The site on HrpB1, a type III secretion protein from the Telluria group, poses a problem of mixed chemistry. Its helices expose glycine, alanine, valine and leucine alongside glutamate, lysine and histidine, so a binder has to cover nonpolar surface while leaving the neighboring polar groups with water or a partner.

The target sequence is: MNDYSKCDKPVVTGLIEVLMAGIKHGKLAEAEALLAALRVLRPRFRELDTFDVWLLIKRKRYLEATQVLRNLHGSSDEMQNLPICTALHAMCLYASGDEAWRISANEVLTRNDDEDAVALVNMLYGKGPATIGEAAAPVPAQPPAVDTMAHAYYLRA

The starting design is a 93-residue minibinder: MSEFEEFLEELKKKYPEKVKELEKELKKKGKKIEDYKDEFEVPYKAYFKVKNGRYEDTKNEVVKFLGKNEKAPKALIELKEVYIEEIIERLLQ

Folding the sequences together gives this model.
């Protein structure tokens, strides 16, 4: 009987970094295969479910990404409080042309408790001021850099 | 030879043009790739565990499990190349 929980945290963390780089560079089928393997190595690591959201975003399936985010919000107290999920929701709405993205984005900024989530939201505001009450922001969002997302996963891996 | 030095040798073999460009840019700053060992530490440990296909300290079952899932080993090969490119891009900034 294999005990995958004994796989070293640095190895799991490194595989997560490889996964994030793959998603960033559009290697989505490969990333999905690695994500499936990571779930076997860490079956209780719910934060891996946020990579389903990233994969849907990269495939431009924003409504499905939003639905996954709603399910994550309802399924775990820890997932309810992840500012990166709120920022991803804002990104999905932004990409869909839904001005409600500002509600989620402002929630991230108001909390100001996750630098990575704040950075993602600030990238969305990079379109310039087009609506009343918005902060100025830079160019459209891309998936975060590997280092940017590693903090949450490194602590739990 | 240390694991980091082995990683650098493999990097030079697999990505000779990218490594030459990186070395050129770092030389302009008075630096060498060896000066960035810490930035590579997590990546090169993960790279070696995946590359070798077996882990003495992670038990062979993890690598054998990835190998039983035929898609995952192929995916790891593709993704590690992209990851190495990402690290090089980061250092070129």
């Amino acid at each position: 009987m294999n005990d995958y929980s004994k796989c070293d945290k640095p190895v799991v963390t490194g595989l997560i970094e490889v996964l994030m780089a793959g998603i960033k560079h559009g290697k989505l089928a490969e990333a999905e295969a690695l994500l499936a393997a990571l779930r076997v190595l860490r079956p209780r690591f719910r934060e891996l479910d946020t990579f389903d959201v990233w994969l849907l975003i990269k495939r431009k399936r924003y409504l499905e990404a939003t639905q996954v985010l709603r399910n994550l919000h309802g399924s775990s107290d820890e997932m309810q409080n992840l500012p990166i999920c709120t920022a991803l929701h804002a990104m999905c709405l932004y990409a869909s042309g839904d001005e409600a993205w500002r509600i989620s984005a402002n929630e991230v900024l108001t909390r100001n408790d996750d630098e990575d989530a704040v950075a993602l939201v600030n990238m969305l505001y990079g379109k310039g001021p087009a609506t009343i009450g918005e902060a100025a922001a830079p160019v459209p969002a891309q998936p975060p850099a590997v280092d940017t997302m590693a903090h949450a996963y490194y602590l739990r891996a | 030879m240390s694991e980091f030095e082995e990683f650098l040798e493999e990097l030079k073999k697999k990505y000779p043009e990218k490594v030459k460009e990186l070395e050129k840019e770092l030389k302009k700053k008075g630096k060498k790739i060896e000066d960035y060992k810490d930035e590579f530490e997590v990546p090169y440990k993960a790279y070696f565990k995946v590359k070798n296909g077996r882990y003495e300290d992670t038990k062979n079952e993890v690598v054998k499990f990835l190998g039983k899932n035929e898609k995952a080993p192929k995916a790891l090969i593709e993704l590690k190349e992209v990851y190495i490119e990402e690290i090089i891009e980061r250092l070129l900034q």

All structures and binding effects described here are computed, not measured. Each step edits the parent, meaning the best design so far.

## Step 1: D57→N

The edit D57→N is predicted to be harmless, and the starting design remains the parent. Neither side chain at this binder loop position holds a contact with the target. The pose does shift, with binder F65 taking over from V62 against target L41.

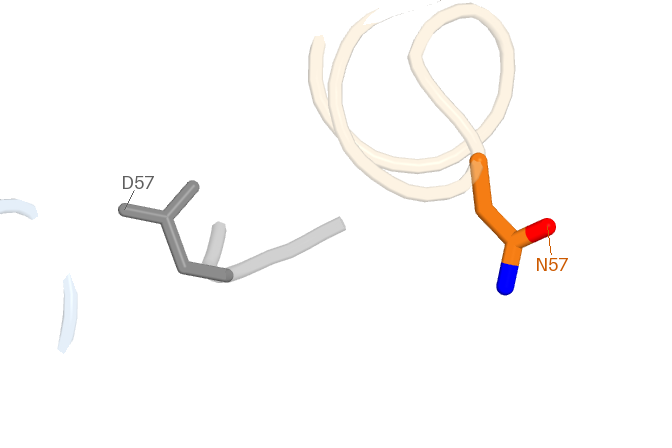
D57→N, with the old binder laid onto the new pose; old side chains are gray, new ones orange and target residues blue, though none is near enough to draw here. In every panel, a dashed line is a polar contact in that particular model; the discussion ignores those that don't recur across predictions.

## Step 2: V62→N and L79→K

With V62→N and L79→K, the design is predicted to bind worse. In the parent, V62 lies against target C7 and L41, and L79 against target V18, K27, E30 and L34. The variant cannot be placed reliably, plausibly because polar groups now face largely nonpolar surface.

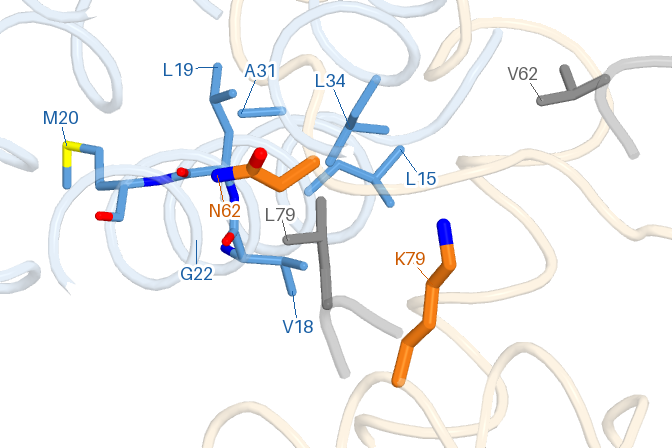
L79→K and V62→N laid onto the parent's pose, with target residues including L15, V18 and L34.

## Step 3: V82→Y, Y83→W and R90→Y

Combining V82→Y, Y83→W and R90→Y gives a poorer predicted binder. The parent's V82 meets target H25 and K27, Y83 hydrogen-bonds to target E17, and R90 has no lasting contact. Larger rings may crowd the interface, though the variant's pose is too uncertain to tell.

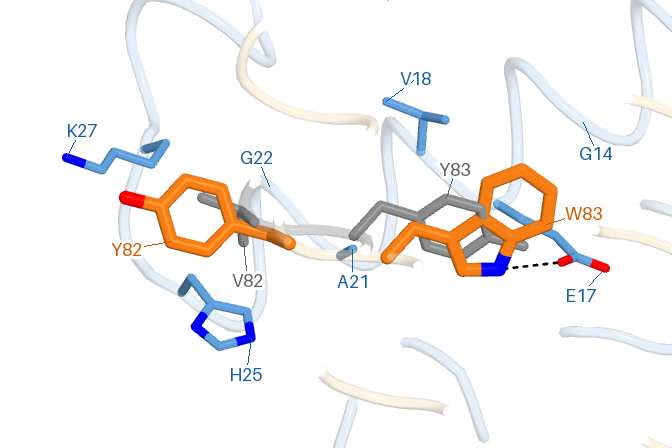
Y83→W and V82→Y, with target E17, V18, A21, H25 and K27.

## Step 4: K49→N and E86→D

After K49→N and E86→D, computed binding goes down. Binder K49 has no steady partner, whereas E86 forms a salt bridge with target K24. The shorter aspartate might make that pairing less favorable, but there is no dependable pose to check.

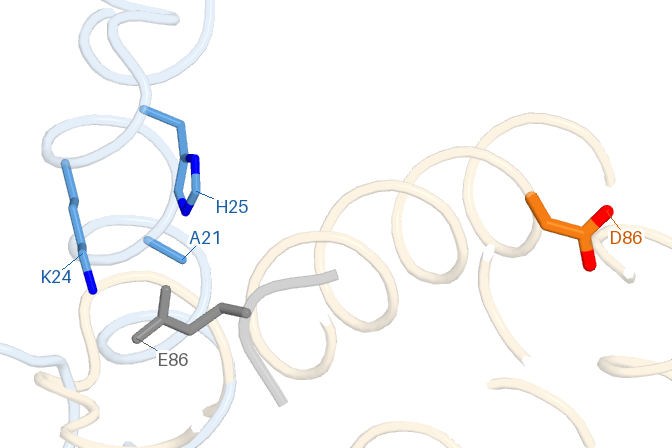
E86→D laid onto the parent's pose, beside target A21, K24 and H25.

## Step 5: F65→V and L79→E

The pair F65→V and L79→E is predicted to be harmful. It removes the ring that covers target Y4 and V40 and puts an acid where leucine meets target V18, L34 and E30. Lost packing or charge repulsion could explain why no convincing pose emerges.

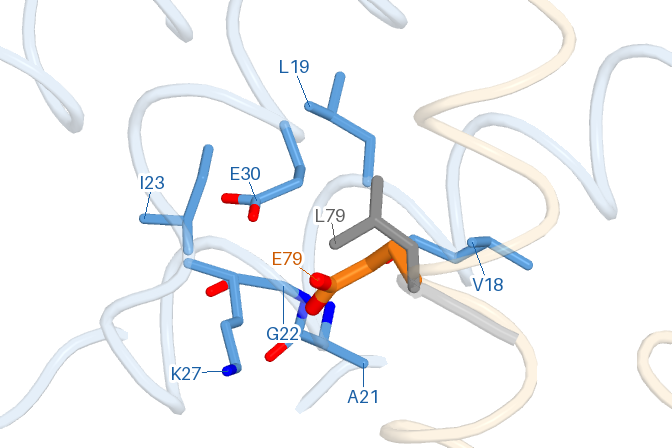
L79→E laid onto the parent's pose, near target V18, K27 and E30.

## Step 6: V42→Y, V62→T and Y83→A

With V42→Y, V62→T and Y83→A, the modelled interface improves, and this becomes the parent. On binder helix 3, position 42 trades target G14 for P10 and V11. On helix 4, T62 keeps valine's branched shape and its contacts with target C7 and L41, adding V11. On helix 5, A83 retains target V18 but gives up E17 and A21. Binder F65 also gains target L41, and binder K71 gains target A33. No single edit can take the credit.

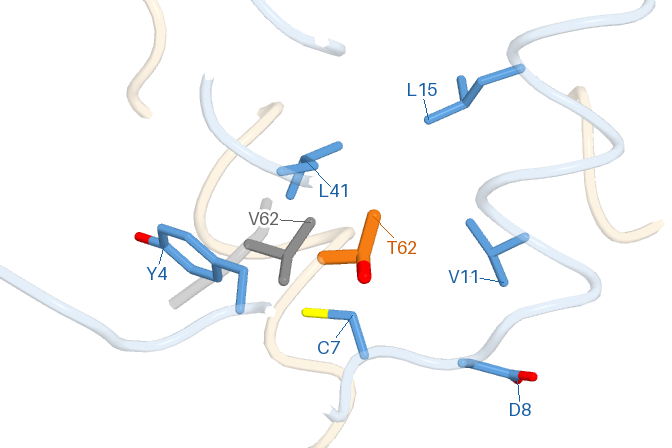
V62→T among target Y4, C7, D8, V11, L15 and L41.

## Step 7: K80→G and A83→Y

The design carrying K80→G and A83→Y is predicted to bind far better, and both edits are kept. Restored Y83 hydrogen-bonds to target E17 and spreads over V18 and A21, where alanine reaches only V18. G80 grazes target V18, while K80 has no steady contact. Binder Y42 also leaves target P10 for G14, L15 and V18. Tyrosine's ring and hydroxyl seem suited to this mixed patch, although removing the lysine may contribute.

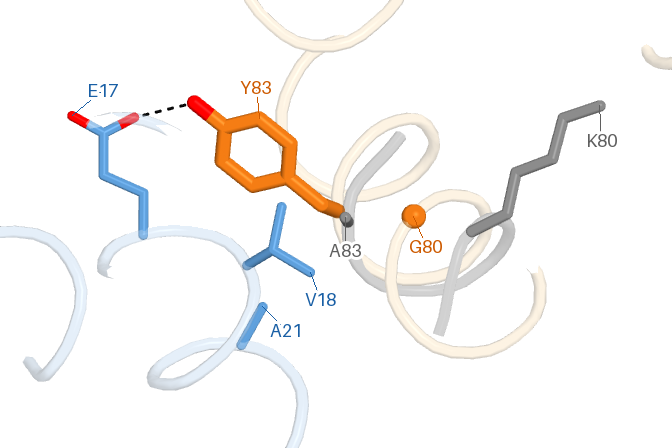
A83→Y and K80→G, with target E17, V18 and A21.

## Step 8: L66→W, L76→W and Y83→K

Introducing L66→W, L76→W and Y83→K sends computed binding sharply down. The parent's L66 rests on target L15, which L76 just brushes. Tryptophans may not fit there, and lysine cannot mimic the Y83 ring over target V18 and A21. The variant has no reliable pose to distinguish these causes.

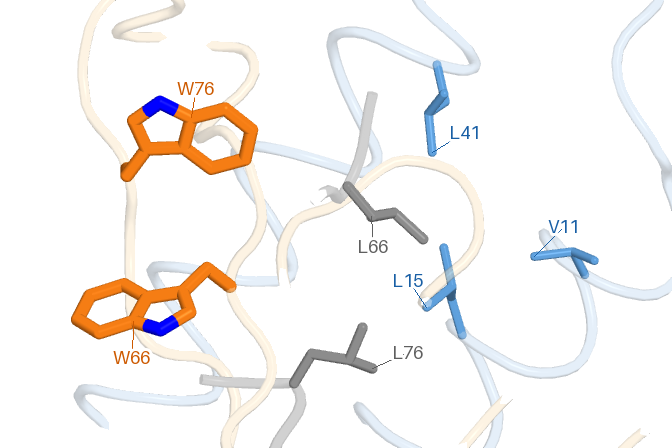
L66→W and L76→W laid onto the parent's pose, with target V11, L15 and L41.

## Step 9: N69→D

N69→D leaves computed binding about level and is not kept. This binder loop residue does not engage the target in either form, and a new contact between binder V82 and target K27 brings no clear gain.

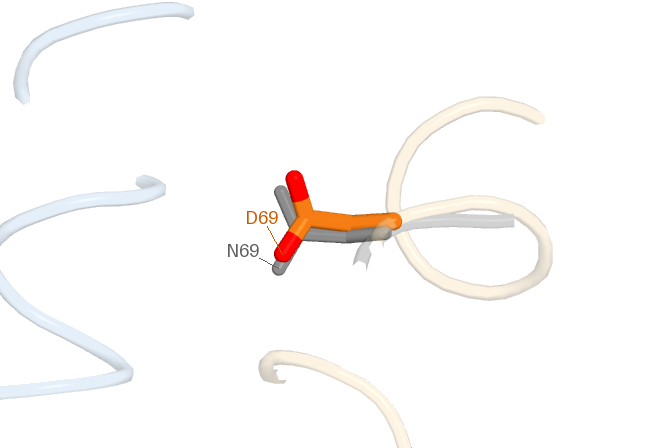
N69→D, with no target residue close enough to draw.

## Step 10: Y42→I

Y42→I is predicted to be helpful and is carried forward. Tyrosine touches target V11, G14, L15 and V18; isoleucine keeps only V11 and G14, while binder V82 gains target K27. Since this edit stands alone, the benefit is its own. A compact aliphatic side chain may sit more comfortably over the target's glycine, despite covering less surface.

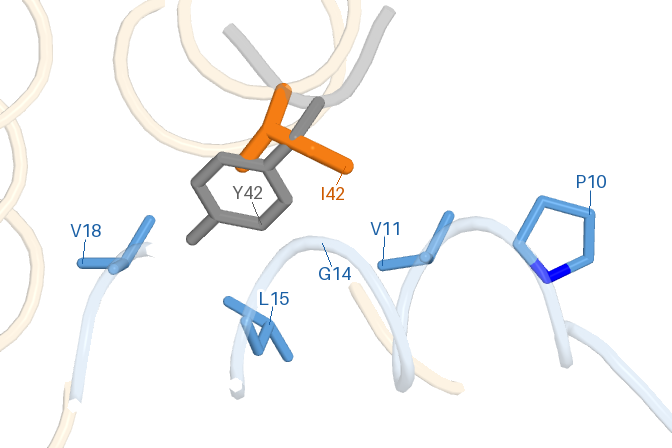
Y42→I, facing target P10, V11, G14, L15 and V18.

## Step 11: I87→L

Making I87→L has little effect on predicted binding, so the parent stays. Neither isomer on binder helix 5 contacts the target consistently, and the lost contact between binder E86 and target A21 appears tolerable.

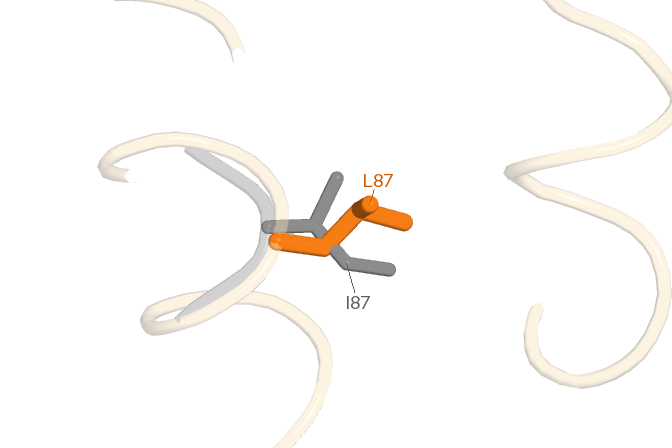
I87→L, with no target residue within drawing range.

## Step 12: I42→W, E78→R and V82→T

Under I42→W, E78→R and V82→T, the modelled interface deteriorates. Yet W42 adds target L15, V18 and a hydrogen bond to the V11 backbone, and R78 turns a like-charge approach to target E30 into a salt bridge. Against that, T82 loses target K27, and binder Y83 and E86 both lose target A21. Looser packing along helix 5 may outweigh the new bonds.

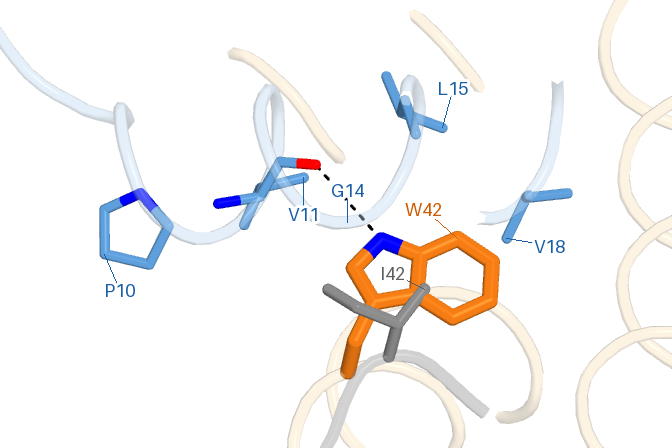
I42→W, with target P10, V11, G14, L15 and V18.

## Step 13: E56→S

E56→S alone makes a far poorer predicted binder. Neither residue in this binder loop holds onto the target. Binder E86 loses target A21, but that also happens without penalty in step 11, so the contacts do not explain this result.

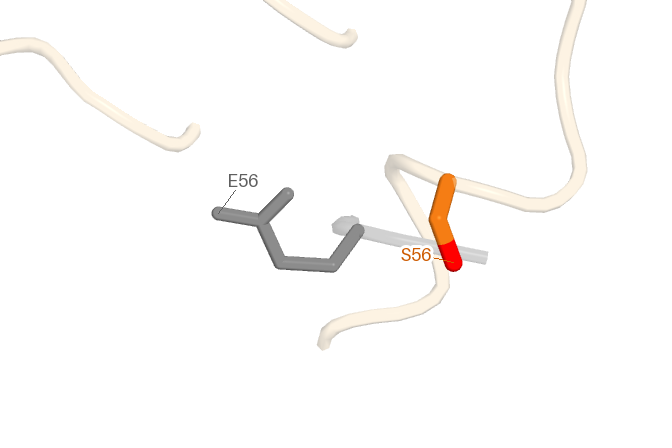
E56→S, with no target residue near enough to show.

## Step 14: E61→V, F65→M and E86→D

Together, E61→V, F65→M and E86→D are predicted to be very harmful. V61 settles against target Y4 and C7, where glutamate only skims Y4 and D8. M65 keeps target A37 and L41 but loses Y4 and V40. D86 preserves the bonds to target K24 and H25 but loses A21. Binder T62 and L66 also part from target V11 and L15, respectively. Reduced nonpolar coverage is a likely cause, though no edit is isolated.

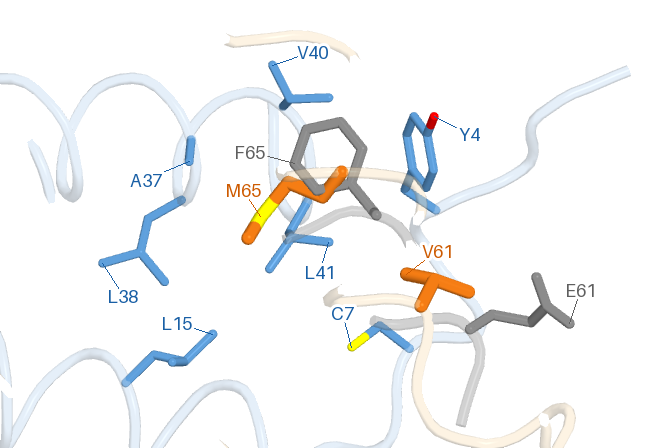
F65→M and E61→V, with target Y4, C7, A37, V40 and L41.

## Step 15: I42→M and N60→D

With I42→M and N60→D, computed binding is essentially unchanged, and neither is kept. M42 holds target G14 and exchanges V11 for V18. In the binder loop, N60 lightly touches target D8 and V11, whereas D60 brings a like charge near D8. Small gains and costs may cancel.

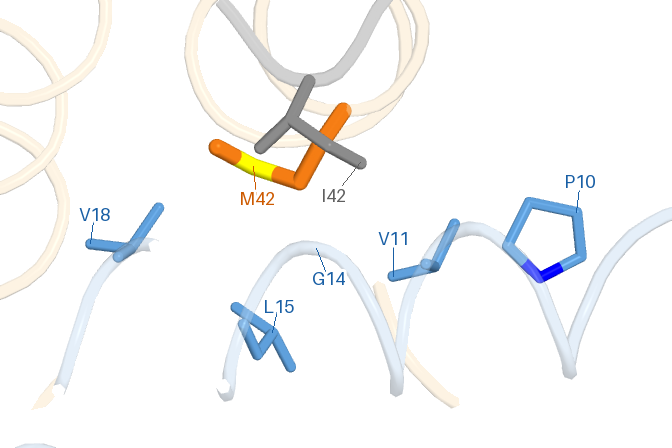
I42→M, opposite target P10, V11, G14, L15 and V18.

## Step 16: I42→V, E61→D and E86→R

The variant with I42→V, E61→D and E86→R is predicted to bind far worse, and the parent stands. Its pose is unresolved. Arginine replaces the acid paired with target K24 and H25, making repulsion a reasonable suspect, but the shorter side chains facing target V11 and G14 (binder 42) and Y4 and D8 (binder 61) could also matter.

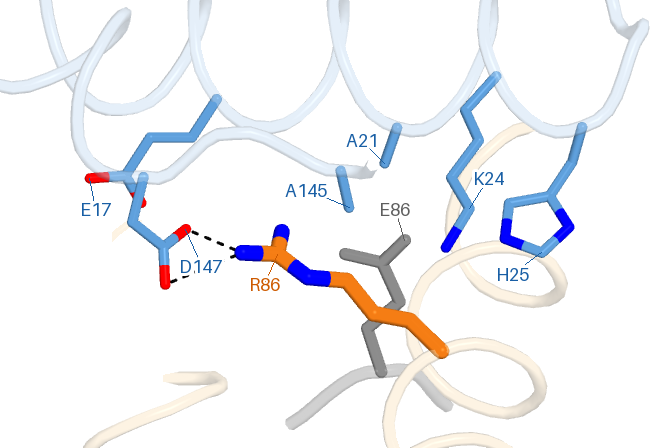
E86→R, with target E17, A21, K24 and H25.

## What this target wants

The best design comes from step 10 and is predicted to bind far better than the start, with a confidently modelled interface. Its net edits are V42→I, V62→T and K80→G.

Its sequence is: MSEFEEFLEELKKKYPEKVKELEKELKKKGKKIEDYKDEFEIPYKAYFKVKNGRYEDTKNETVKFLGKNEKAPKALIELGEVYIEEIIERLLQ

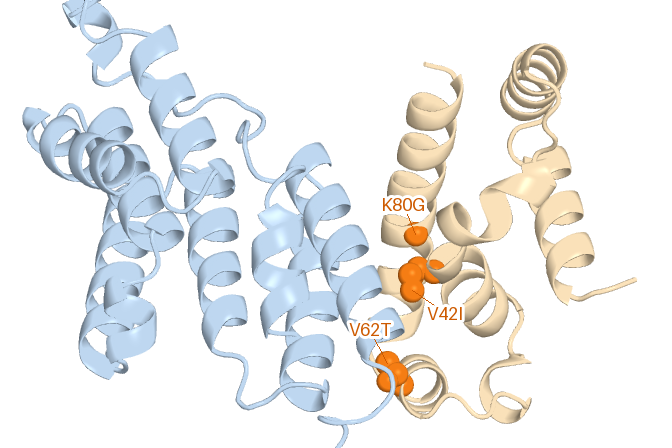
The final complex, with the target pale blue, the binder pale orange and side chains that differ from the start as orange spheres.

The predictions favor a nonpolar center: binder I42 over target V11 and G14, F65 across target Y4, A37, V40 and L41, L66 on target L15, and L79 against target V18 and L34. At binder position 42, isoleucine is preferred to tyrosine, and methionine appears tolerated. Binder V82 covers target A21, H25 and K27, while G80 belongs to the best design without having been tested alone.

Around this center, they favor side chains that both pack and bond. Binder T62 hydrogen-bonds to target D8 while touching V11 and L41, Y83 pairs with target E17 while covering V18 and A21, and E86 engages target K24 and H25.

They argue against charge at binder 79, a smaller side chain at 65, tryptophan at 66, 76 or 83, and shortening or reversing the charge of E86, although each warning rests on combined edits. They also favor keeping binder E56, despite its lack of a steady contact. Extra bonds are no guarantee of better predicted binding when the surrounding packing is lost.